A nanobody against actinorhodin polyketide synthase

A protein surface that mixes nonpolar side chains with charged and polar ones poses a double problem: a binder must cover the former without stranding the hydrogen-bonding groups of the latter. The site considered here was such a surface, built largely of helices, on actinorhodin polyketide synthase from Actinomycetes (the sequence may represent a single domain). All structures and effects on binding described here were estimates from a computational model, and none was measured.

Target sequence: MSEQQFTRSDLTRILLEGAGAEEGVDLNGDILDADFEELGYESLALLETGGRIEREYGISLDDTALTDVHTPRQLIELVNGQLLAAA

Starting nanobody sequence: QVQLVESGGGLVQPGGSLRLSCAASGITFDFHAMGWYRQAPGKQRELVARSVPLVPSYYADSVKGRFTISRDNDKSTVYLQMNSLKPEDTAVYYCNIIQFDIEGSGLDQSWGQGTQVTVSS

Predicted structure:
Amino acid sequence: MSEQQFTRSDLTRILLEGAGAEEGVDLNGDILDADFEELGYESLALLETGGRIEREYGISLDDTALTDVHTPRQLIELVNGQLLAAA
Amino acid sequence: QVQLVESGGGLVQPGGSLRLSCAASGITFDFHAMGWYRQAPGKQRELVARSVPLVPSYYADSVKGRFTISRDNDKSTVYLQMNSLKPEDTAVYYCNIIQFDIEGSGLDQSWGQGTQVTVSS
Repeated sequence: MSEQQFTRSDLTRILLEGAGAEEGVDLNGDILDADFEELGYESLALLETGGRIEREYGISLDDTALTDVHTPRQLIELVNGQLLAAA
Repeated sequence: QVQLVESGGGLVQPGGSLRLSCAASGITFDFHAMGWYRQAPGKQRELVARSVPLVPSYYADSVKGRFTISRDNDKSTVYLQMNSLKPEDTAVYYCNIIQFDIEGSGLDQSWGQGTQVTVSS
């Protein structure tokens, strides 16, 4: 397979497949720098989201690192860093 | 705007040590890949060390065991500890940060101005 990159669209899909979207939250809007808790995603939802990403992309996301992730942008950067290192 | 400023270079004798610093502003780099590159006169710029969050650091074979990359997220600073320096380590050292394209594939890199390291007896 060609090089794999994790995008905003990938994250949005995974969030909807897992925890879904809270009423009134538009995941296609300006959310990249919003706190996940403000978007309606708490620790358990983030752990589930992380697990889905790990399985789909074949990477490891440490639970303690996920507790430091507050925004979609941070998560996207973290995942892509892991993919860069694995390649 | 992302700005990277390297410091800590200088003149040192073979076998000596230096600690380079790279202060970042305009970005919270906690989750970004960051690296040190070097360029000697007449040579291409080469990757020396790279720090990726949650991944063991990368080192070029020529510096393994002698150089250590580390981060201080509270100070927005990445370091390169250079021990057992050799004349062939003489170069301008550059810090960089990688920003991935959120909406598509690709990446951008931002670079500092560089700091000169000279290892000479």

Residues were numbered sequentially along each chain, without an antibody numbering scheme. Each step changed one nanobody residue and was compared with the baseline, the best design up to that point.

The first step was F31R, in CDR1, where the phenyl ring lay against target residues D68, V69, Q74 and L78. Predicted binding was much weaker. The model could not place the variant reliably, and a flexible cation was probably a poor substitute for a ring beside valine and leucine, even with an aspartate nearby.

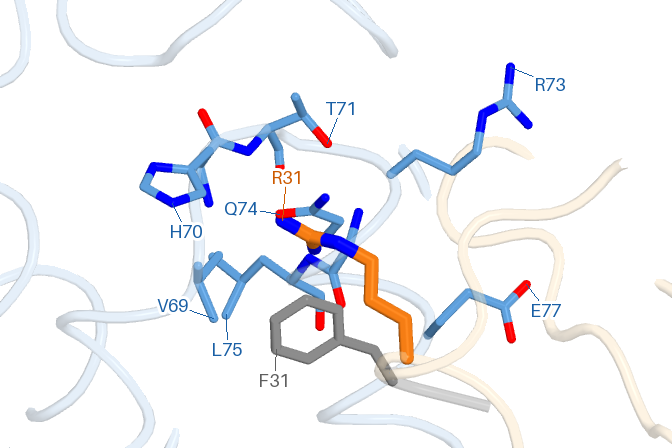
F31R laid onto the baseline pose near target V69, R73, Q74 and E77, with the old side chain gray, the new one orange and target residues blue. Dashes in these pictures mark polar contacts in a single prediction; the discussion ignores those that don't recur across predictions.

Next, H32S replaced a CDR1 histidine that leaned on target E77 and formed a hydrogen bond to it. The variant came out behind in the prediction. Serine, presumably too short, kept no lasting contact. Nanobody F100 also lost its hold on target E77 and G81, while nanobody I98 and I102 gained contacts with target L84 and R73, respectively.

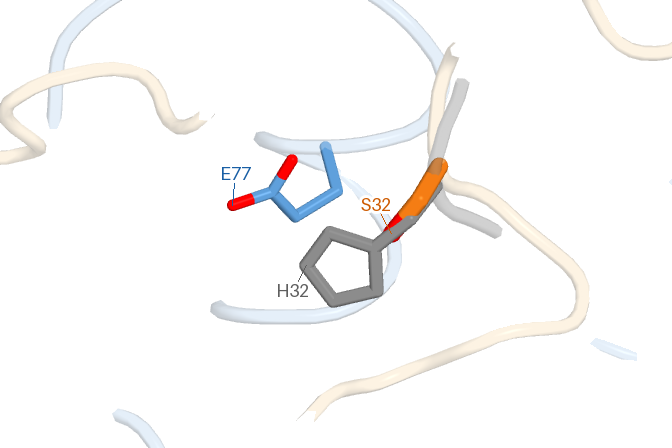
H32S beside target E77.

F31I exchanged the ring that met target D68, V69, Q74 and L78 for a branched aliphatic group. The calculation strongly disfavored it. No dependable binding geometry emerged, which suggested that nonpolar character alone was insufficient here.

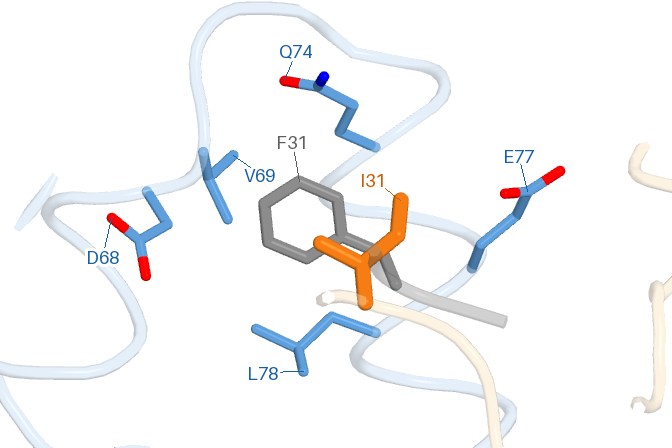
F31I with target D68, V69, Q74, E77 and L78.

A33M lengthened a CDR1 alanine that only grazed target L84. This was predicted to be highly deleterious. The position of the nanobody became uncertain, perhaps because methionine needed more room than the interface offered.

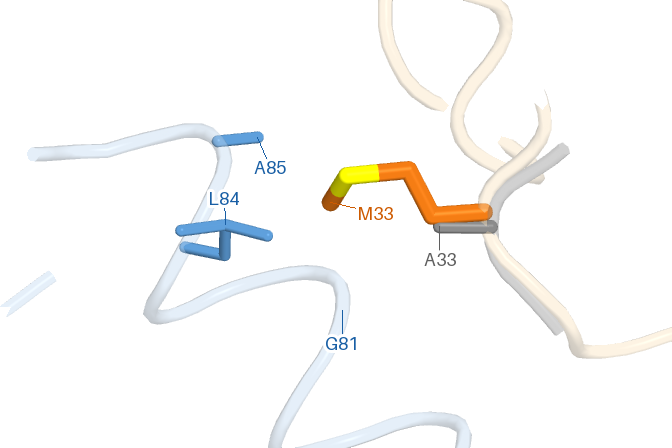
A33M near target G81, L84 and A85.

In CDR2, P53E put a carboxylate in place of a proline that lightly brushed target L78 and Q82. Predicted binding was weaker, and the model settled on no trustworthy arrangement. The cost may have come from the charge or from losing proline's restraint on the backbone.

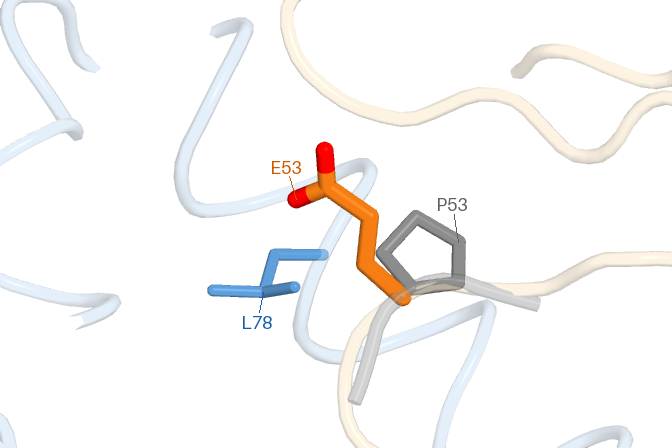
P53E laid onto the baseline pose beside target L78.

F31H offered a smaller, polar ring to target D68, V69, Q74 and L78, the partners of the phenylalanine. It fell far behind in the prediction and could not be placed with confidence. Aromaticity without the size and nonpolar face of a phenyl group was apparently not enough.

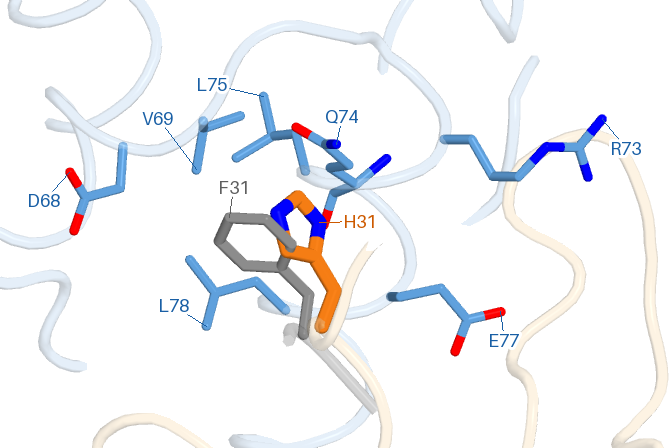
F31H laid onto the baseline pose near target D68, V69, Q74 and L78.

P53L substituted a nonpolar residue for the proline at the fringe of target L78 and Q82. The calculation disfavored it, and the binding geometry was again uncertain. Since glutamate and leucine both did poorly, proline's shaping of the loop seemed a likelier explanation than charge.

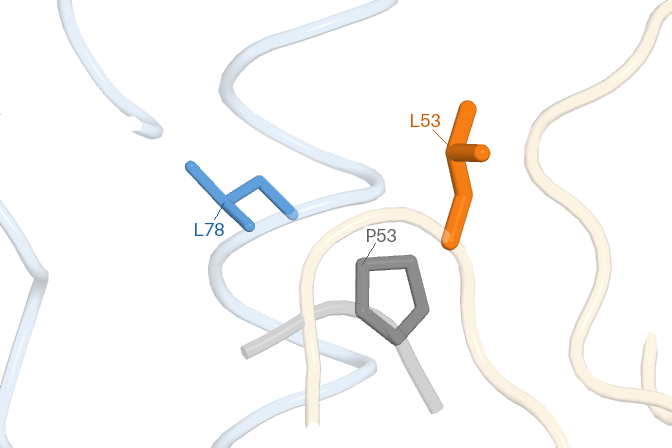
P53L beside target L78.

In CDR3, G104E added a side chain to a glycine whose backbone formed a hydrogen bond with target Q5. The change was predicted to be neutral and was not kept. Glutamate merely skimmed target Q5 and T7, so that particular hydrogen bond appeared dispensable.

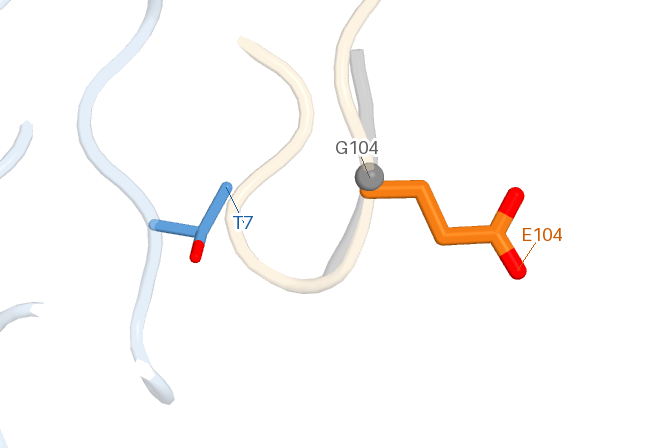
G104E beside target T7.

I102V removed one carbon from a CDR3 residue that contacted target R8, L32 and I76 and shared a backbone-to-backbone hydrogen bond with R8. Predicted binding was much stronger, and the variant became the baseline. Valine kept the hydrogen bond and the contacts with L32 and I76, but no longer pressed against R8, and nanobody E103 lost its salt bridge to that arginine. The smaller group may have seated more easily, although the contacts alone did not explain the gain.

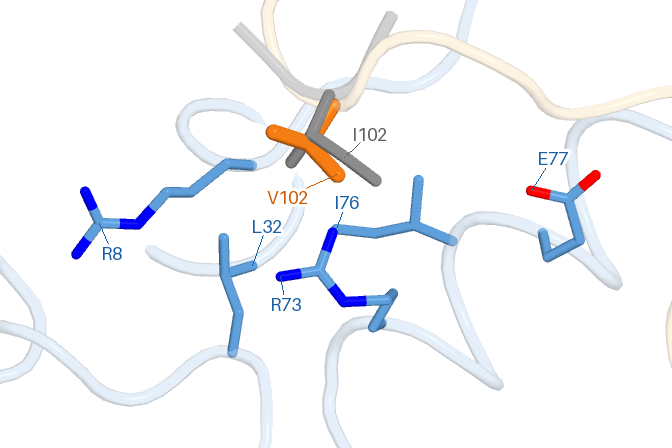
I102V among target R8, L32, R73, I76 and E77.

F31M placed a flexible thioether where the ring rested on target D68, V69, Q74 and L78. It came out behind the new baseline in the prediction. Methionine reached the same residues, but nanobody P53 lost a backbone hydrogen bond to target Q82, and nanobody L54 lost target L61 and D62. Together with the earlier replacements, this pointed to a need for a broad, rigid, nonpolar face.

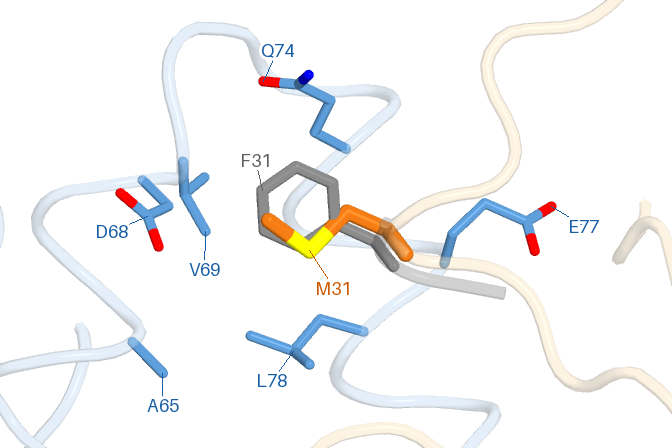
F31M with target A65, D68, V69, Q74, E77 and L78.

R50L removed the charge from a CDR2 residue in marginal contact with target L84. The change was predicted to be deleterious. Leucine made no persistent contact, possibly because it lacked arginine's reach.

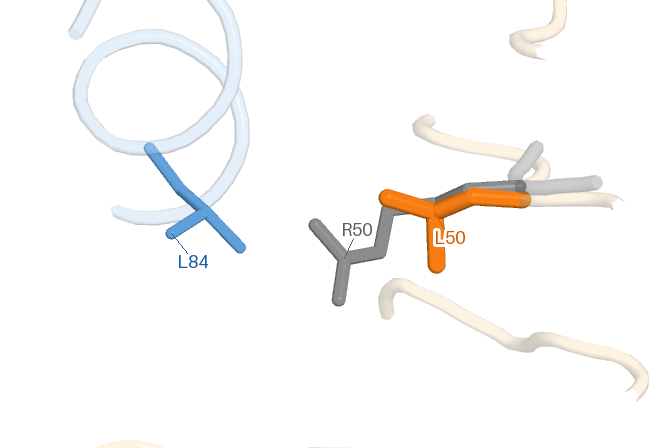
R50L near target L84.

V55A trimmed a CDR2 valine that rested on target A85. Predicted binding was essentially unchanged, and valine was retained. Alanine made only glancing contact with target Q82 and A85, implying that the extra bulk contributed little.

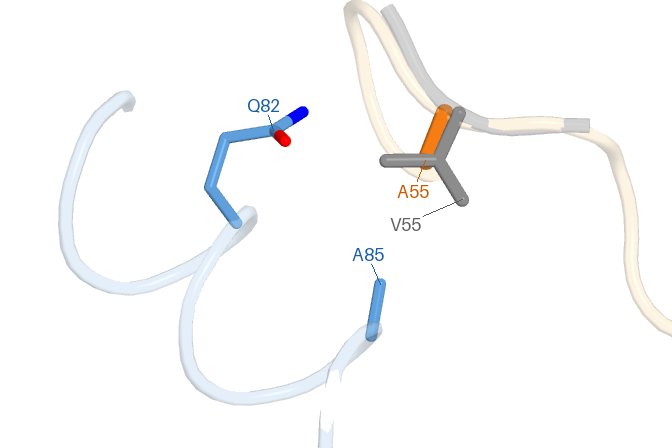
V55A near target Q82 and A85.

F29I altered a CDR1 residue that had no consistent contact with the target. The calculation favored it, and it was carried forward alongside I102V. Isoleucine made no stable contact either, and the backbone hydrogen bond from nanobody P53 to target Q82 disappeared. The contacts did not account for the benefit, which may have arisen within the nanobody's own loop.

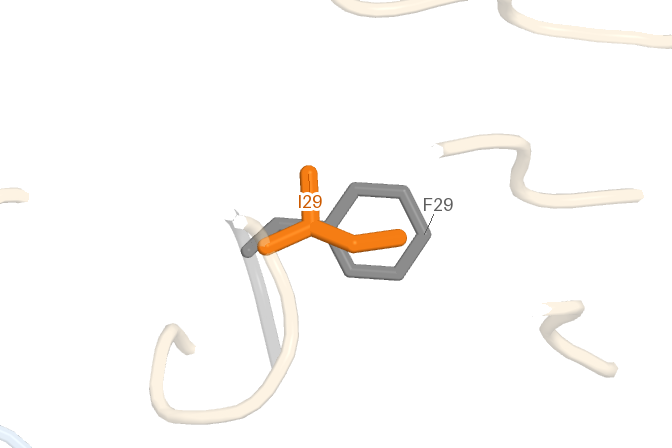
F29I, with no target residue close enough to be drawn.

V102I restored isoleucine where valine touched target L32 and I76 and formed the backbone hydrogen bond with R8. Predicted binding was weaker. The side-chain contact with R8 returned, as did the salt bridge from nanobody E103. Valine was thus preferred in both backgrounds despite touching less of the target, consistent with a tight space.

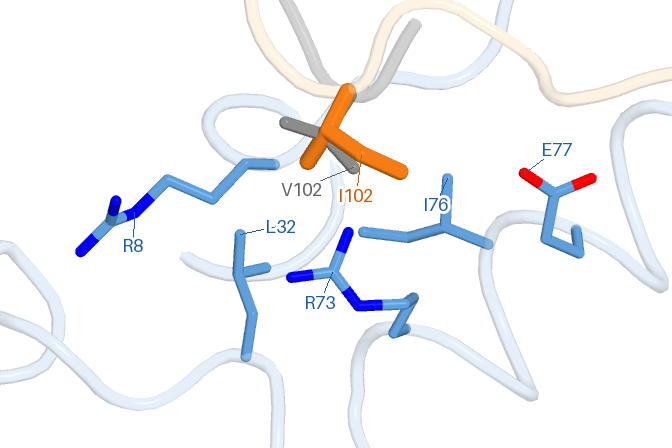
V102I among target R8, L32, R73, I76 and E77.

L54Y introduced a phenol at a CDR2 position where leucine contacted target L61, D62, A65 and L78. It came out ahead in the prediction and joined the baseline. Tyrosine lay against target T64, A65 and L78 and formed a hydrogen bond with D68. Nanobody P53 regained its bond to target Q82, while nanobody F100 lost contact with target G81. A ring with a hydroxyl plausibly suited a nonpolar patch bordered by a carboxylate.

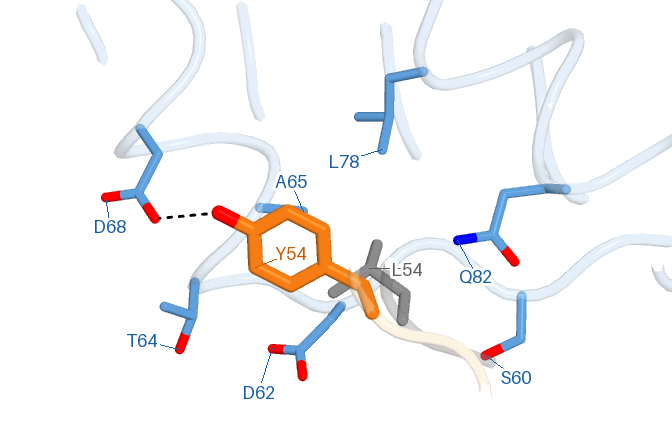
L54Y with target D62, T64, A65, D68, L78 and Q82.

E103R reversed the charge of a CDR3 residue that by then only brushed target T7 and R8. The calculation disfavored it. Arginine found no lasting partner, perhaps being repelled by R8. Nanobody F100 gained contact with target Q5, but nanobody F31, V52 and P53 lost their links to target E77, A85 and Q82, respectively.

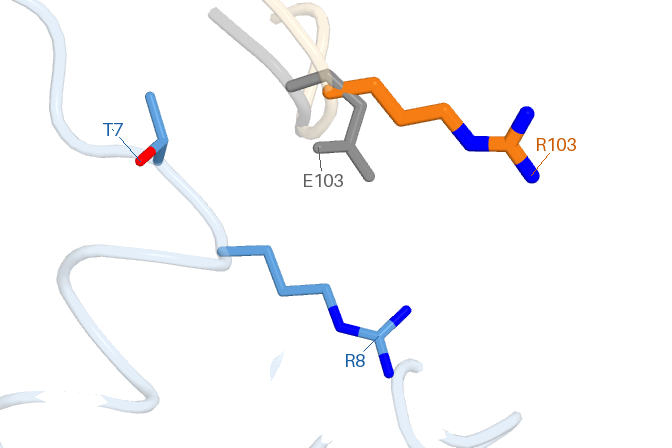
E103R near target T7 and R8.

G106A added a methyl group to a CDR3 glycine whose backbone was hydrogen-bonded to target Q5. This was predicted to be deleterious. Alanine kept only a faint contact with Q5, and the same distant links were lost as with E103R. The loop may have needed a backbone conformation more accessible to glycine.

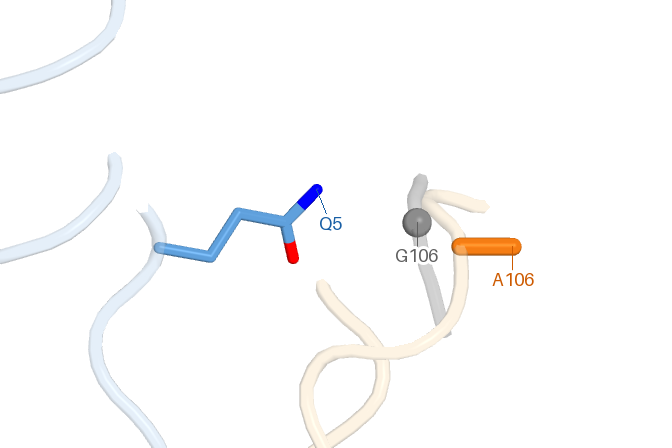
G106A beside target Q5.

The best design overall was F29I/L54Y/I102V. Its predicted binding was much stronger than that of the starting nanobody, and its interface was modelled with confidence.

Final nanobody sequence: QVQLVESGGGLVQPGGSLRLSCAASGITIDFHAMGWYRQAPGKQRELVARSVPYVPSYYADSVKGRFTISRDNDKSTVYLQMNSLKPEDTAVYYCNIIQFDVEGSGLDQSWGQGTQVTVSS

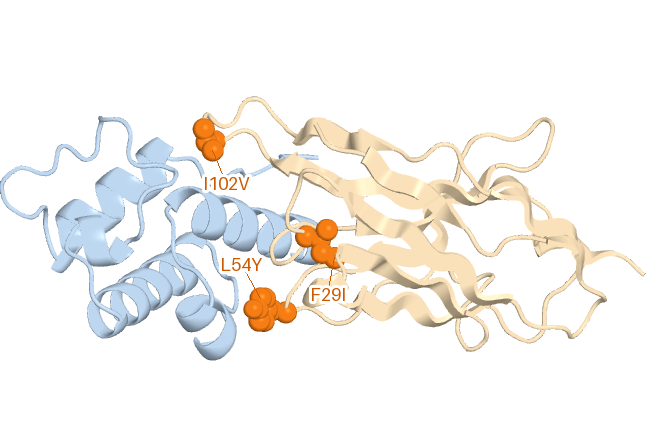
The final complex, with the target pale blue, the nanobody pale orange and the side chains that differ from the start as orange spheres.

For this target, the predictions favored a few well-fitted side chains. These were phenylalanine at nanobody position 31 over target V69 and L78, histidine at 32 bonded to target E77, tyrosine at 54 bridging nonpolar surface and target D68, and a compact valine at 102 against target L32 and I76, with its backbone bonded to R8. Nanobody F100 also spanned target E77, N80 and L84, although it was never varied. In supporting roles, the calculation preferred isoleucine at 29, arginine at 50, proline at 53 and glycine at 106, while positions 55 and 104 tolerated the changes tried.

The predictions disfavored every tested replacement of nanobody F31 and P53, shortening at 32 or 50, added bulk at 33, 102 or 106, and a positive charge at 103. Fit appeared to matter more than additional contacts, since even a salt bridge was given up in a design with stronger predicted binding.